The target was a chitinase from Paenibacillus.

Target sequence: MNEGLEKDRKRDLAALLANLSHETGGGWDAAPGGMLRWGLYWNENIAGRTGQNKSEFVDPASSKEYPGVPGKRYYGRGPIMLSWNFNYGLMSAIIYGDKNVLLRNPEWIAADGKLGFATAILFWMTPQAPKPSAHDVMIGRWKPAGEEKDKGLGPAGFGVSIMVLNGLEANLDESNGAIKRRIGHYLDITTKMGVDVTGEKLNTLGMQPF

Starting binder: WRRRDRDDDDTDDDKLRRRIRRLRRKWSKIMEFAEEVAELFKELRENGEFSSKSFDKFLEKFAEFWEELRDL

Structure prediction before any mutation:
């Protein structure tokens, strides 16, 4: 059974790197400033930064615990496109022991590549109900149950890891460009690792959001 | 973050709090790994790929990282 645990750990890493490769591959082809704007060690949603999207990304349901700071907006930043007051606050609590540090300074995630990748790794490893962590999905600690089964979520594998990260990519096969790119990265990386993922559910076809 | 349910079961909030404590105990190792991931992605961006040698070295570091975090 040690061989199976090693394989699960390798698949977990491959899924993380594949999804980060997708997110850090730059913006879309038509993005203002092109792919280079995204291009170093972190990423930033251009519509948020430029004001094209004026949403504060403050969820009223979480505002008592994770109050947004006046004048700050919590649009996507970093290699995992961390978004929303509650996510910034949660990452801040883990990193600094104080939820307010990143609520006051959300821009640091886009400006500091080490911090940006740290938030990506932490987000991957942190469950946020109703979602499991993508880490728990990939290592086999999660299996679909109850409503998750009714929503077509599962079996555990790369496809569900996409659903944990982005429910908007639900119910898609490899004809979708984003799904195709994520899967392409995963297959490339697992091949380089010598890990056979034949039979794994890689796309999100048949799944509804958590 | 959901509001806590006060029924005293092992709630999602309690599970999250425990995960946060575990992650904070391993913070220095997580930051070391984040730096290794950042360097790997810098190579990918600069060269369009990472060399087999660089990736093998990264995997060795990853093995050390996951041994530290096995219980998460």
């Amino acid at each position: 059974m040690n061989e199976g645990l090693e394989k699960d750990r390798k698949r977990d890493l491959a899924a993380l790197l594949a999804n980060l490769s997708h997110e850090t591959g730059g913006g879309w082809d038509a993005a203002p400033g092109g792919m280079l704007r995204w291009g170093l060690y972190w990423n930033e949603n251009i519509a948020g930064r430029t004001g094209q999207n004026k949403s504060e990304f403050v969820d009223p349901a979480s505002s008592k615990e994770y109050p947004g700071v006046p004048g700050k907006r919590y649009y996507g930043r970093g290699p995992i496109m961390l978004s929303w007051n509650f996510n910034y606050g949660l990452m801040s609590a883990i990193i600094y022991g104080d939820k307010n540090v990143l609520l006051r300074n959300p821009e640091w995630i886009a400006a500091d590549g080490k911090l940006g990748f740290a938030t990506a790794i932490l987000f991957w490893m942190t469950p946020q109900a109703p979602k499991p962590s993508a880490h728990d999905v990939m290592i086999g600690r999660w299996k679909p149950a109850g409503e998750e089964k009714d929503k077509g979520l599962g079996p555990a594998g790369f496809g569900v890891s996409i659903m944990v990260l982005n429910g908007l990519e639900a119910n898609l096969d490899e004809s979708n460009g984003a799904i195709k790119r994520r899967i392409g990265h995963y297959l490339d990386i697992t091949t380089k690792m010598g890990v056979d993922v034949t039979g794994e559910k890689l796309n999100t076809l048949g799944m509804q959001p958590f | 973050w959901r509001r806590r349910d006060r029924d005293d079961d092992d709630t999602d909030d309690d599970k999250l709090r425990r995960r946060i404590r575990r992650l904070r105990r391993k913070w220095s190792k997580i930051m070391e790994f984040a730096e290794e991931v950042a360097e790997l992605f810098k190579e990918l961006r600069e060269n369009g790929e990472f060399s087999s040698k660089s990736f093998d070295k990264f995997l060795e570091k990853f093995a050390e990282f996951w041994e530290e975090l096995r219980d998460l």

All structures and binding effects described here were computed, and only experiments could confirm them.

Following Leu23Gln/Trp66Leu, the binder was predicted to bind more weakly than the starting design, which remained the baseline. Binder Leu23 had rested against target Ile94, Leu122 and Met125; glutamine kept only Ile94 and added a hydrogen bond to target Thr126. The smaller leucine at binder position 66 also lost Met125. The pose shifted, and binder Arg19 lost its bonds to target Met125 and Asp136, so the cost may have extended beyond the mutated sites.

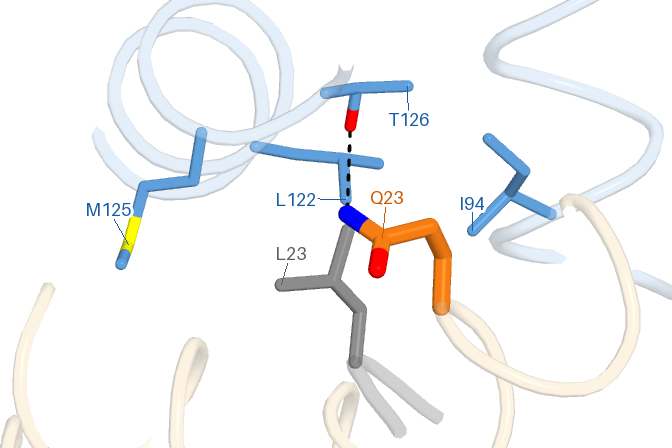
Leu23Gln near target Ile94, Leu122, Met125 and Thr126, with the old side chain gray, the new one orange and target residues blue. Dashes in these pictures mark polar contacts in a single prediction; some don't hold up in repeat predictions, and the text doesn't count them.

With Arg19Leu/Glu49Gly introduced, predicted affinity fell sharply. Leucine lay against target Thr126 and Pro127 but could not reproduce the arginine's salt bridge to Asp136 or its hydrogen bond to the Met125 backbone. Binder Glu49 had no steady contact, although glycine may have loosened its loop. The pose moved again, and neither mutation could be blamed alone.

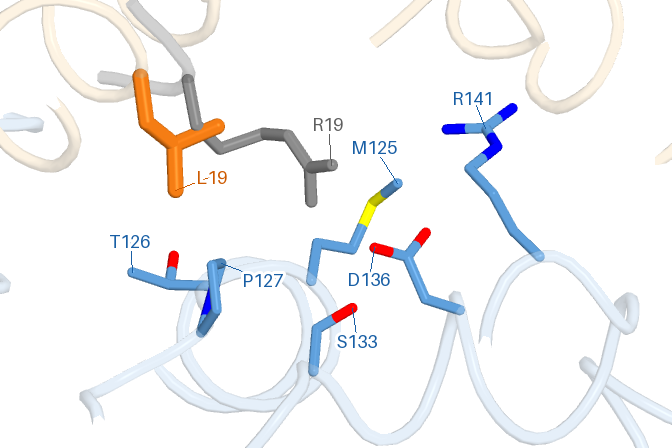
Arg19Leu beside target Met125, Thr126, Pro127, Asp136 and Arg141.

The Trp1His/Arg24Leu/Phe41Leu mutant fell far short of the baseline in predicted binding and could not be placed reliably on the target. Binder Trp1 had only grazed the surface, but Arg24 had hydrogen-bonded to the backbone of target Ile94, and Phe41 had covered target Leu17, Leu20, Ser21 and Phe117. Losing that bond or the ring's bulk could have contributed.

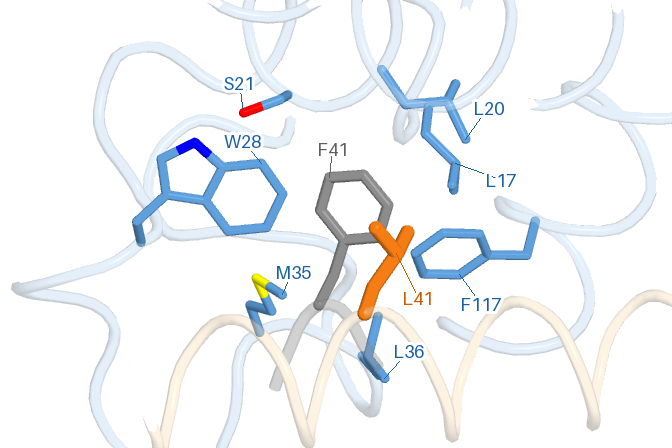
Phe41Leu among target Leu17, Leu20, Ser21 and Phe117.

Arg3Tyr/Phe33Leu/Glu67Gln greatly weakened modelled binding, again leaving the pose uncertain. Binder Arg3 had made no lasting contact, whereas Phe33 had leaned on target Ile121 and Glu67 had paired with target Arg9. A smaller hydrophobe and a neutralized charge were plausible causes.

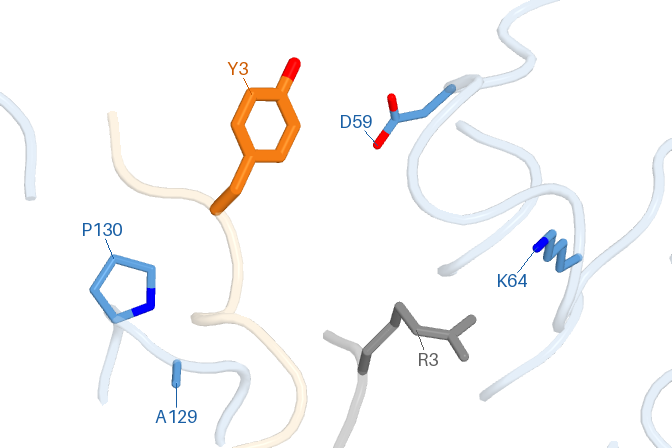
Arg3Tyr, with the mutant laid onto the earlier pose, and target Asp59, Lys64, Ala129 and Pro130.

With Ala38Arg/Lys42Arg, predicted binding came out about equal to the baseline, which was kept. Binder Arg38 retained alanine's contact with target Phe117 and reached Gly113, while position 42 stayed off the target. Binder Glu35 lost its salt bridge to target Lys114, so gains and losses may have cancelled.

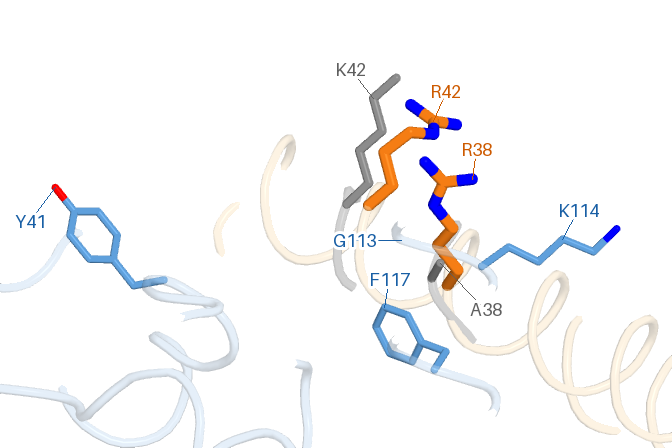
Ala38Arg/Lys42Arg with target Tyr41, Gly113, Lys114 and Phe117.

Following Trp1His/Arg24Leu/Phe50Ala, the binder was expected to bind far more weakly. Binder Leu24 still touched target Ile94 but could not donate a side-chain hydrogen bond to its backbone, and neighboring Leu23 lost target Ile94 and Met125. Binder positions 1 and 50 gave up only marginal contacts, though the Phe50 ring might also have supported the binder's fold.

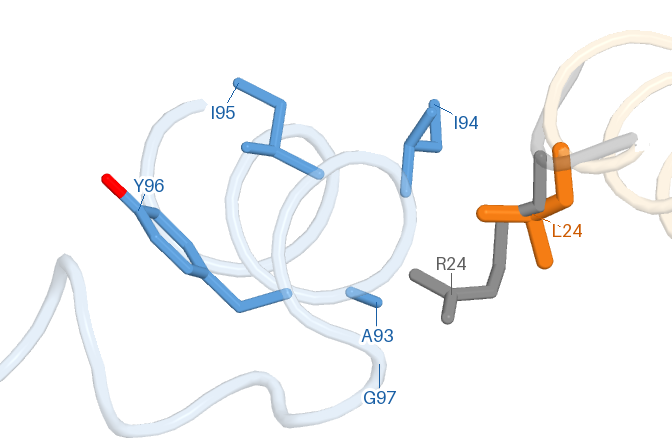
Arg24Leu alongside target Ala93, Ile94, Ile95, Tyr96 and Gly97.

With Ala34Leu/Arg45Ile/Trp66His introduced, computed affinity dropped steeply, and no dependable pose emerged. Binder Ala34 had sat against target Phe117 and Ala118, where leucine may have been too large. Isoleucine could not replace Arg45's hydrogen bond to the target Gly39 backbone, and histidine put a more polar ring where Trp66 had met target Arg9, Met125 and His135.

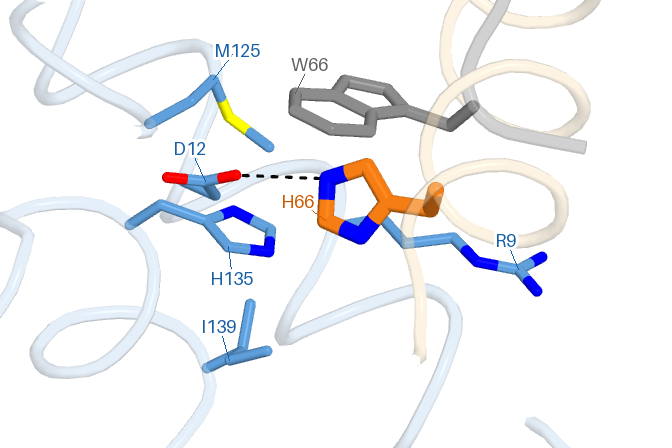
Trp66His near target Arg9, Asp12, Met125, His135 and Ile139.

The Arg24Leu/Leu72Ile mutant was predicted to underperform the baseline badly. Binder Ile72 preserved both the contact with target Met125 and the backbone hydrogen bond to target Arg141. Binder position 24 again lost its hydrogen bond to target Ile94, and binder Leu23 again slipped off that residue. Arg24Leu, shared by every poor mutant at this position, was the likelier cause, although it was never tested alone.

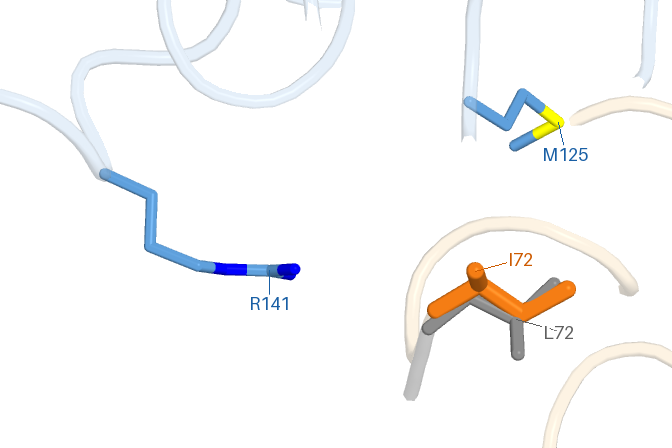
Leu72Ile beside target Met125 and Arg141.

Phe55Ser/Phe62Asn/Leu69Met weakened predicted binding severely. Binder Phe55 had covered target Leu17, Lys192 and Met193, none of which serine held, and Asn62 only brushed target Arg9 and Leu13, where phenylalanine had packed. Binder Met69 kept target Met125. Small polar side chains probably left too much of this largely hydrophobic surface uncovered.

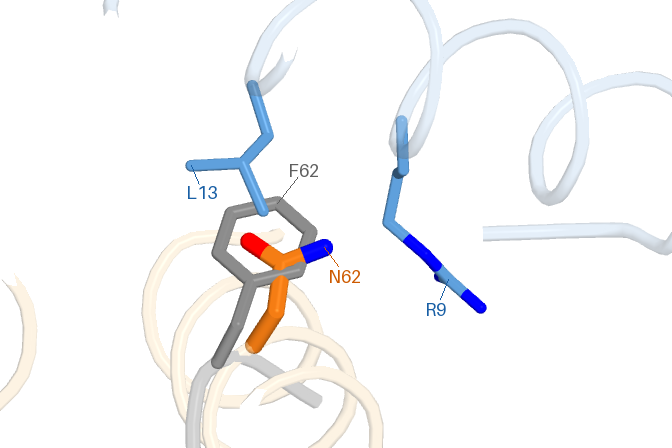
Phe62Asn next to target Arg9 and Leu13.

With Leu23Glu/Leu59Arg/Glu67His, modelled binding came out far weaker than the baseline, with no convincing placement. Charges replaced binder leucines that had faced target Ile94, Leu122 and Met125 from position 23 and Met193 from position 59. Shielding such charges from water is costly, a likely problem compounded by removing the salt-bridge partner of target Arg9.

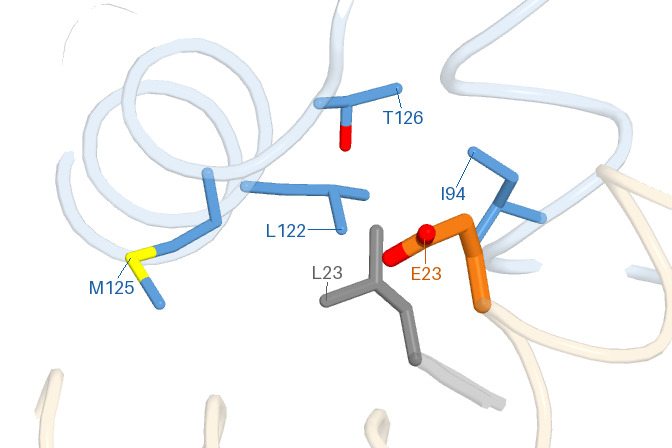
Leu23Glu among target Ile94, Leu122, Met125 and Thr126.

Following Val37Leu/Phe55Leu, the binder was predicted to bind more strongly, and this mutant became the baseline. The longer binder Leu37 kept target Phe117 and reached Ile121. Binder Leu55 gave up target Leu17 and Met193 but gained Ile189 and kept Lys192, which now formed a salt bridge with binder Glu49. Both sites stayed hydrophobic, and the redistributed bulk apparently fitted better.

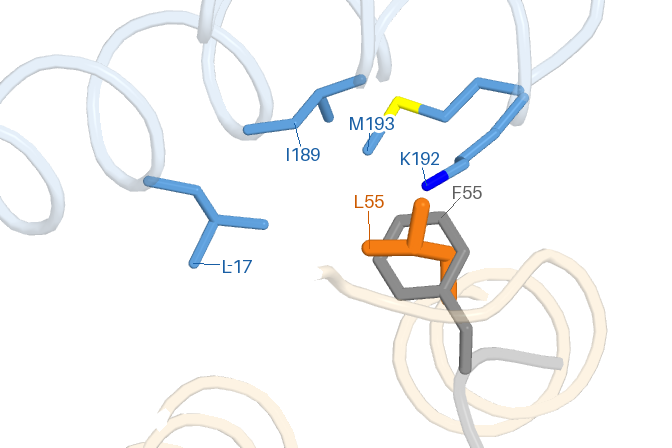
Phe55Leu with target Leu17, Ile189, Lys192 and Met193.

With Leu23Val/Met31Pro/Ala34Leu introduced, predicted affinity fell far below the new baseline, and the pose was unresolved. Valine shortened the binder side chain facing target Ile94 and Leu122. Proline, replacing a methionine that touched target Lys114, probably disrupted the binder's first helix, while Leu34 again risked crowding target Phe117 and Ala118.

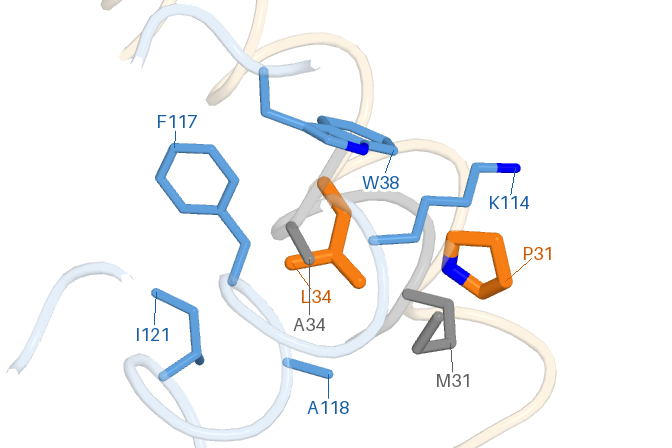
Ala34Leu/Met31Pro near target Lys114, Phe117, Ala118 and Ile121.

The Arg19Leu/Leu59Phe/Trp66Leu mutant was predicted to outbind the baseline and replaced it. Binder Phe59 kept leucine's contacts with target Lys10, Leu13 and Met193 and extended to Glu6 and Arg9. Binder Leu66 retained target Arg9 and His135 but lost Asp8, Ile139 and a hydrogen bond to Asp12. Binder Leu19 kept only target Pro127, giving up its polar bonds but also relieving a like-charge approach to target Arg141. Because Arg19Leu and Trp66Leu had each appeared in weaker mutants, Phe59's wider coverage was an attractive explanation, though the partners and background had also changed.

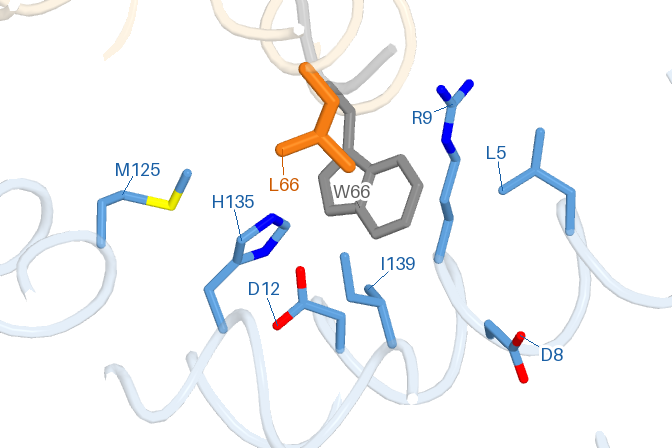
Trp66Leu with target Asp8, Arg9, Asp12, His135 and Ile139.

Asp5Tyr/Phe62Tyr/Ala63Ser left predicted binding essentially as it was, and the baseline stood. Binder Tyr62 preserved the ring's packing on target Asp12 and Leu13 and added a hydrogen bond to Asp12, perhaps offset by the loss of the salt bridge between binder Glu67 and target Arg9. Binder positions 5 and 63 had little or no contact either way.

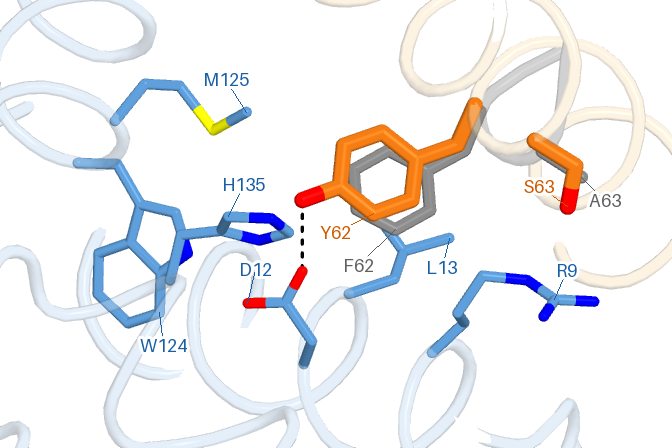
Phe62Tyr/Ala63Ser near target Arg9, Asp12 and Leu13.

With Trp1Ser/Leu23Gln/Arg70Ala, computed binding came out stronger, making this mutant the baseline. Binder Gln23 gave up target Leu122, kept Ile94 and hydrogen-bonded to both Thr126 and the Met125 backbone. Nearby, binder Trp27 gained target Leu115 and Ala118, while positions 1 and 70 had no steady contact before or after. Gln23 had lacked the Met125 bond in the earlier, weaker mutant, suggesting that its value depended on its surroundings, although its own contribution was not isolated.

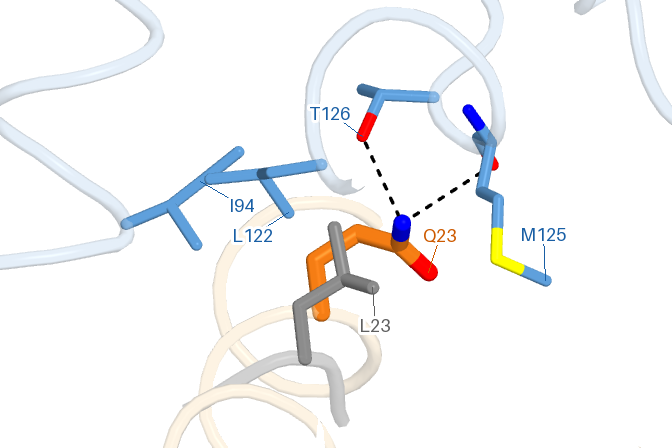
Leu23Gln with target Ile94, Leu122, Met125 and Thr126.

Following Met31Leu/Ala38Glu/Phe50Met, the binder was expected to bind about as strongly as before, so the baseline was retained. Binder Leu31 kept target Lys114 but lost Ala118, and Glu38 added target Gly113 to its Phe117 contact. Binder Met50 exchanged target Ile189 for Leu17 while keeping its backbone hydrogen bond to Lys192. These modest trades apparently balanced.

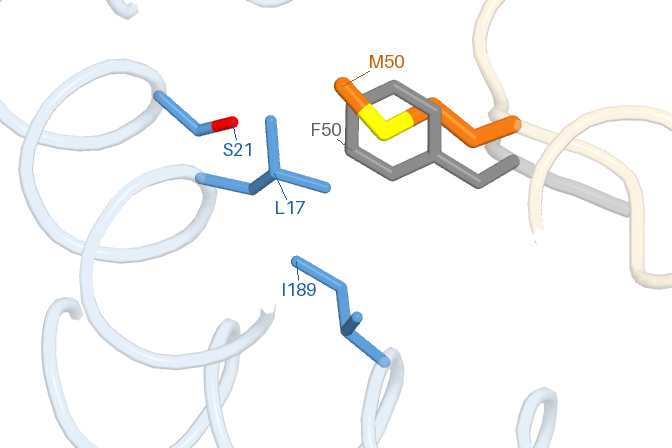
Phe50Met beside target Leu17, Ser21 and Ile189.

The best design carried Trp1Ser/Arg19Leu/Leu23Gln/Val37Leu/Phe55Leu/Leu59Phe/Trp66Leu/Arg70Ala and was predicted to bind far better than the start, with a confidently modelled interface.

Final binder: SRRRDRDDDDTDDDKLRRLIRRQRRKWSKIMEFAEELAELFKELRENGEFSSKSLDKFFEKFAEFLEELADL

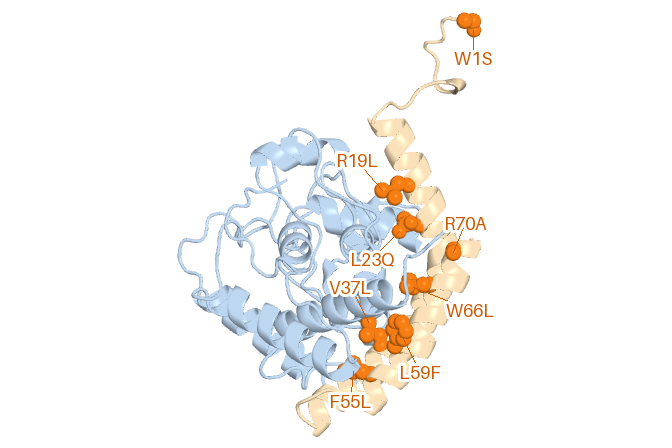
The final complex, with the target pale blue, the binder pale orange and side chains that differ from the start as orange spheres.

Overall, the predictions favored two binder helices laying hydrophobic side chains across the target's helical surface. On the first, Ile20 and Trp27 covered the patch around target Ile94 and Ile95, while Ile30, Phe33, Leu37 and Phe41 tracked along target Leu122, Ile121, Phe117 and Leu17. On the second, they favored leucine at 55 against target Ile189 and Lys192, and aromatic rings at 59 and 62 over target Leu13. Binder Phe65 and Leu69 covered target Met125.

The favored polar residues had definite partners: binder Arg24 with the target Ala93 and Ile94 backbone, Gln23, in the right setting, with Met125 and Thr126, and Glu35, Glu49 and Glu67 with Lys114, Lys192 and Arg9. Binder position 38 tolerated either charge, whereas 34 seemed best kept small. With the caveat that mutations were always combined, the predictions argued against leucine at 24 or 34, proline within the first helix, charges at 23 or 59, and small polar residues at 55 or 62.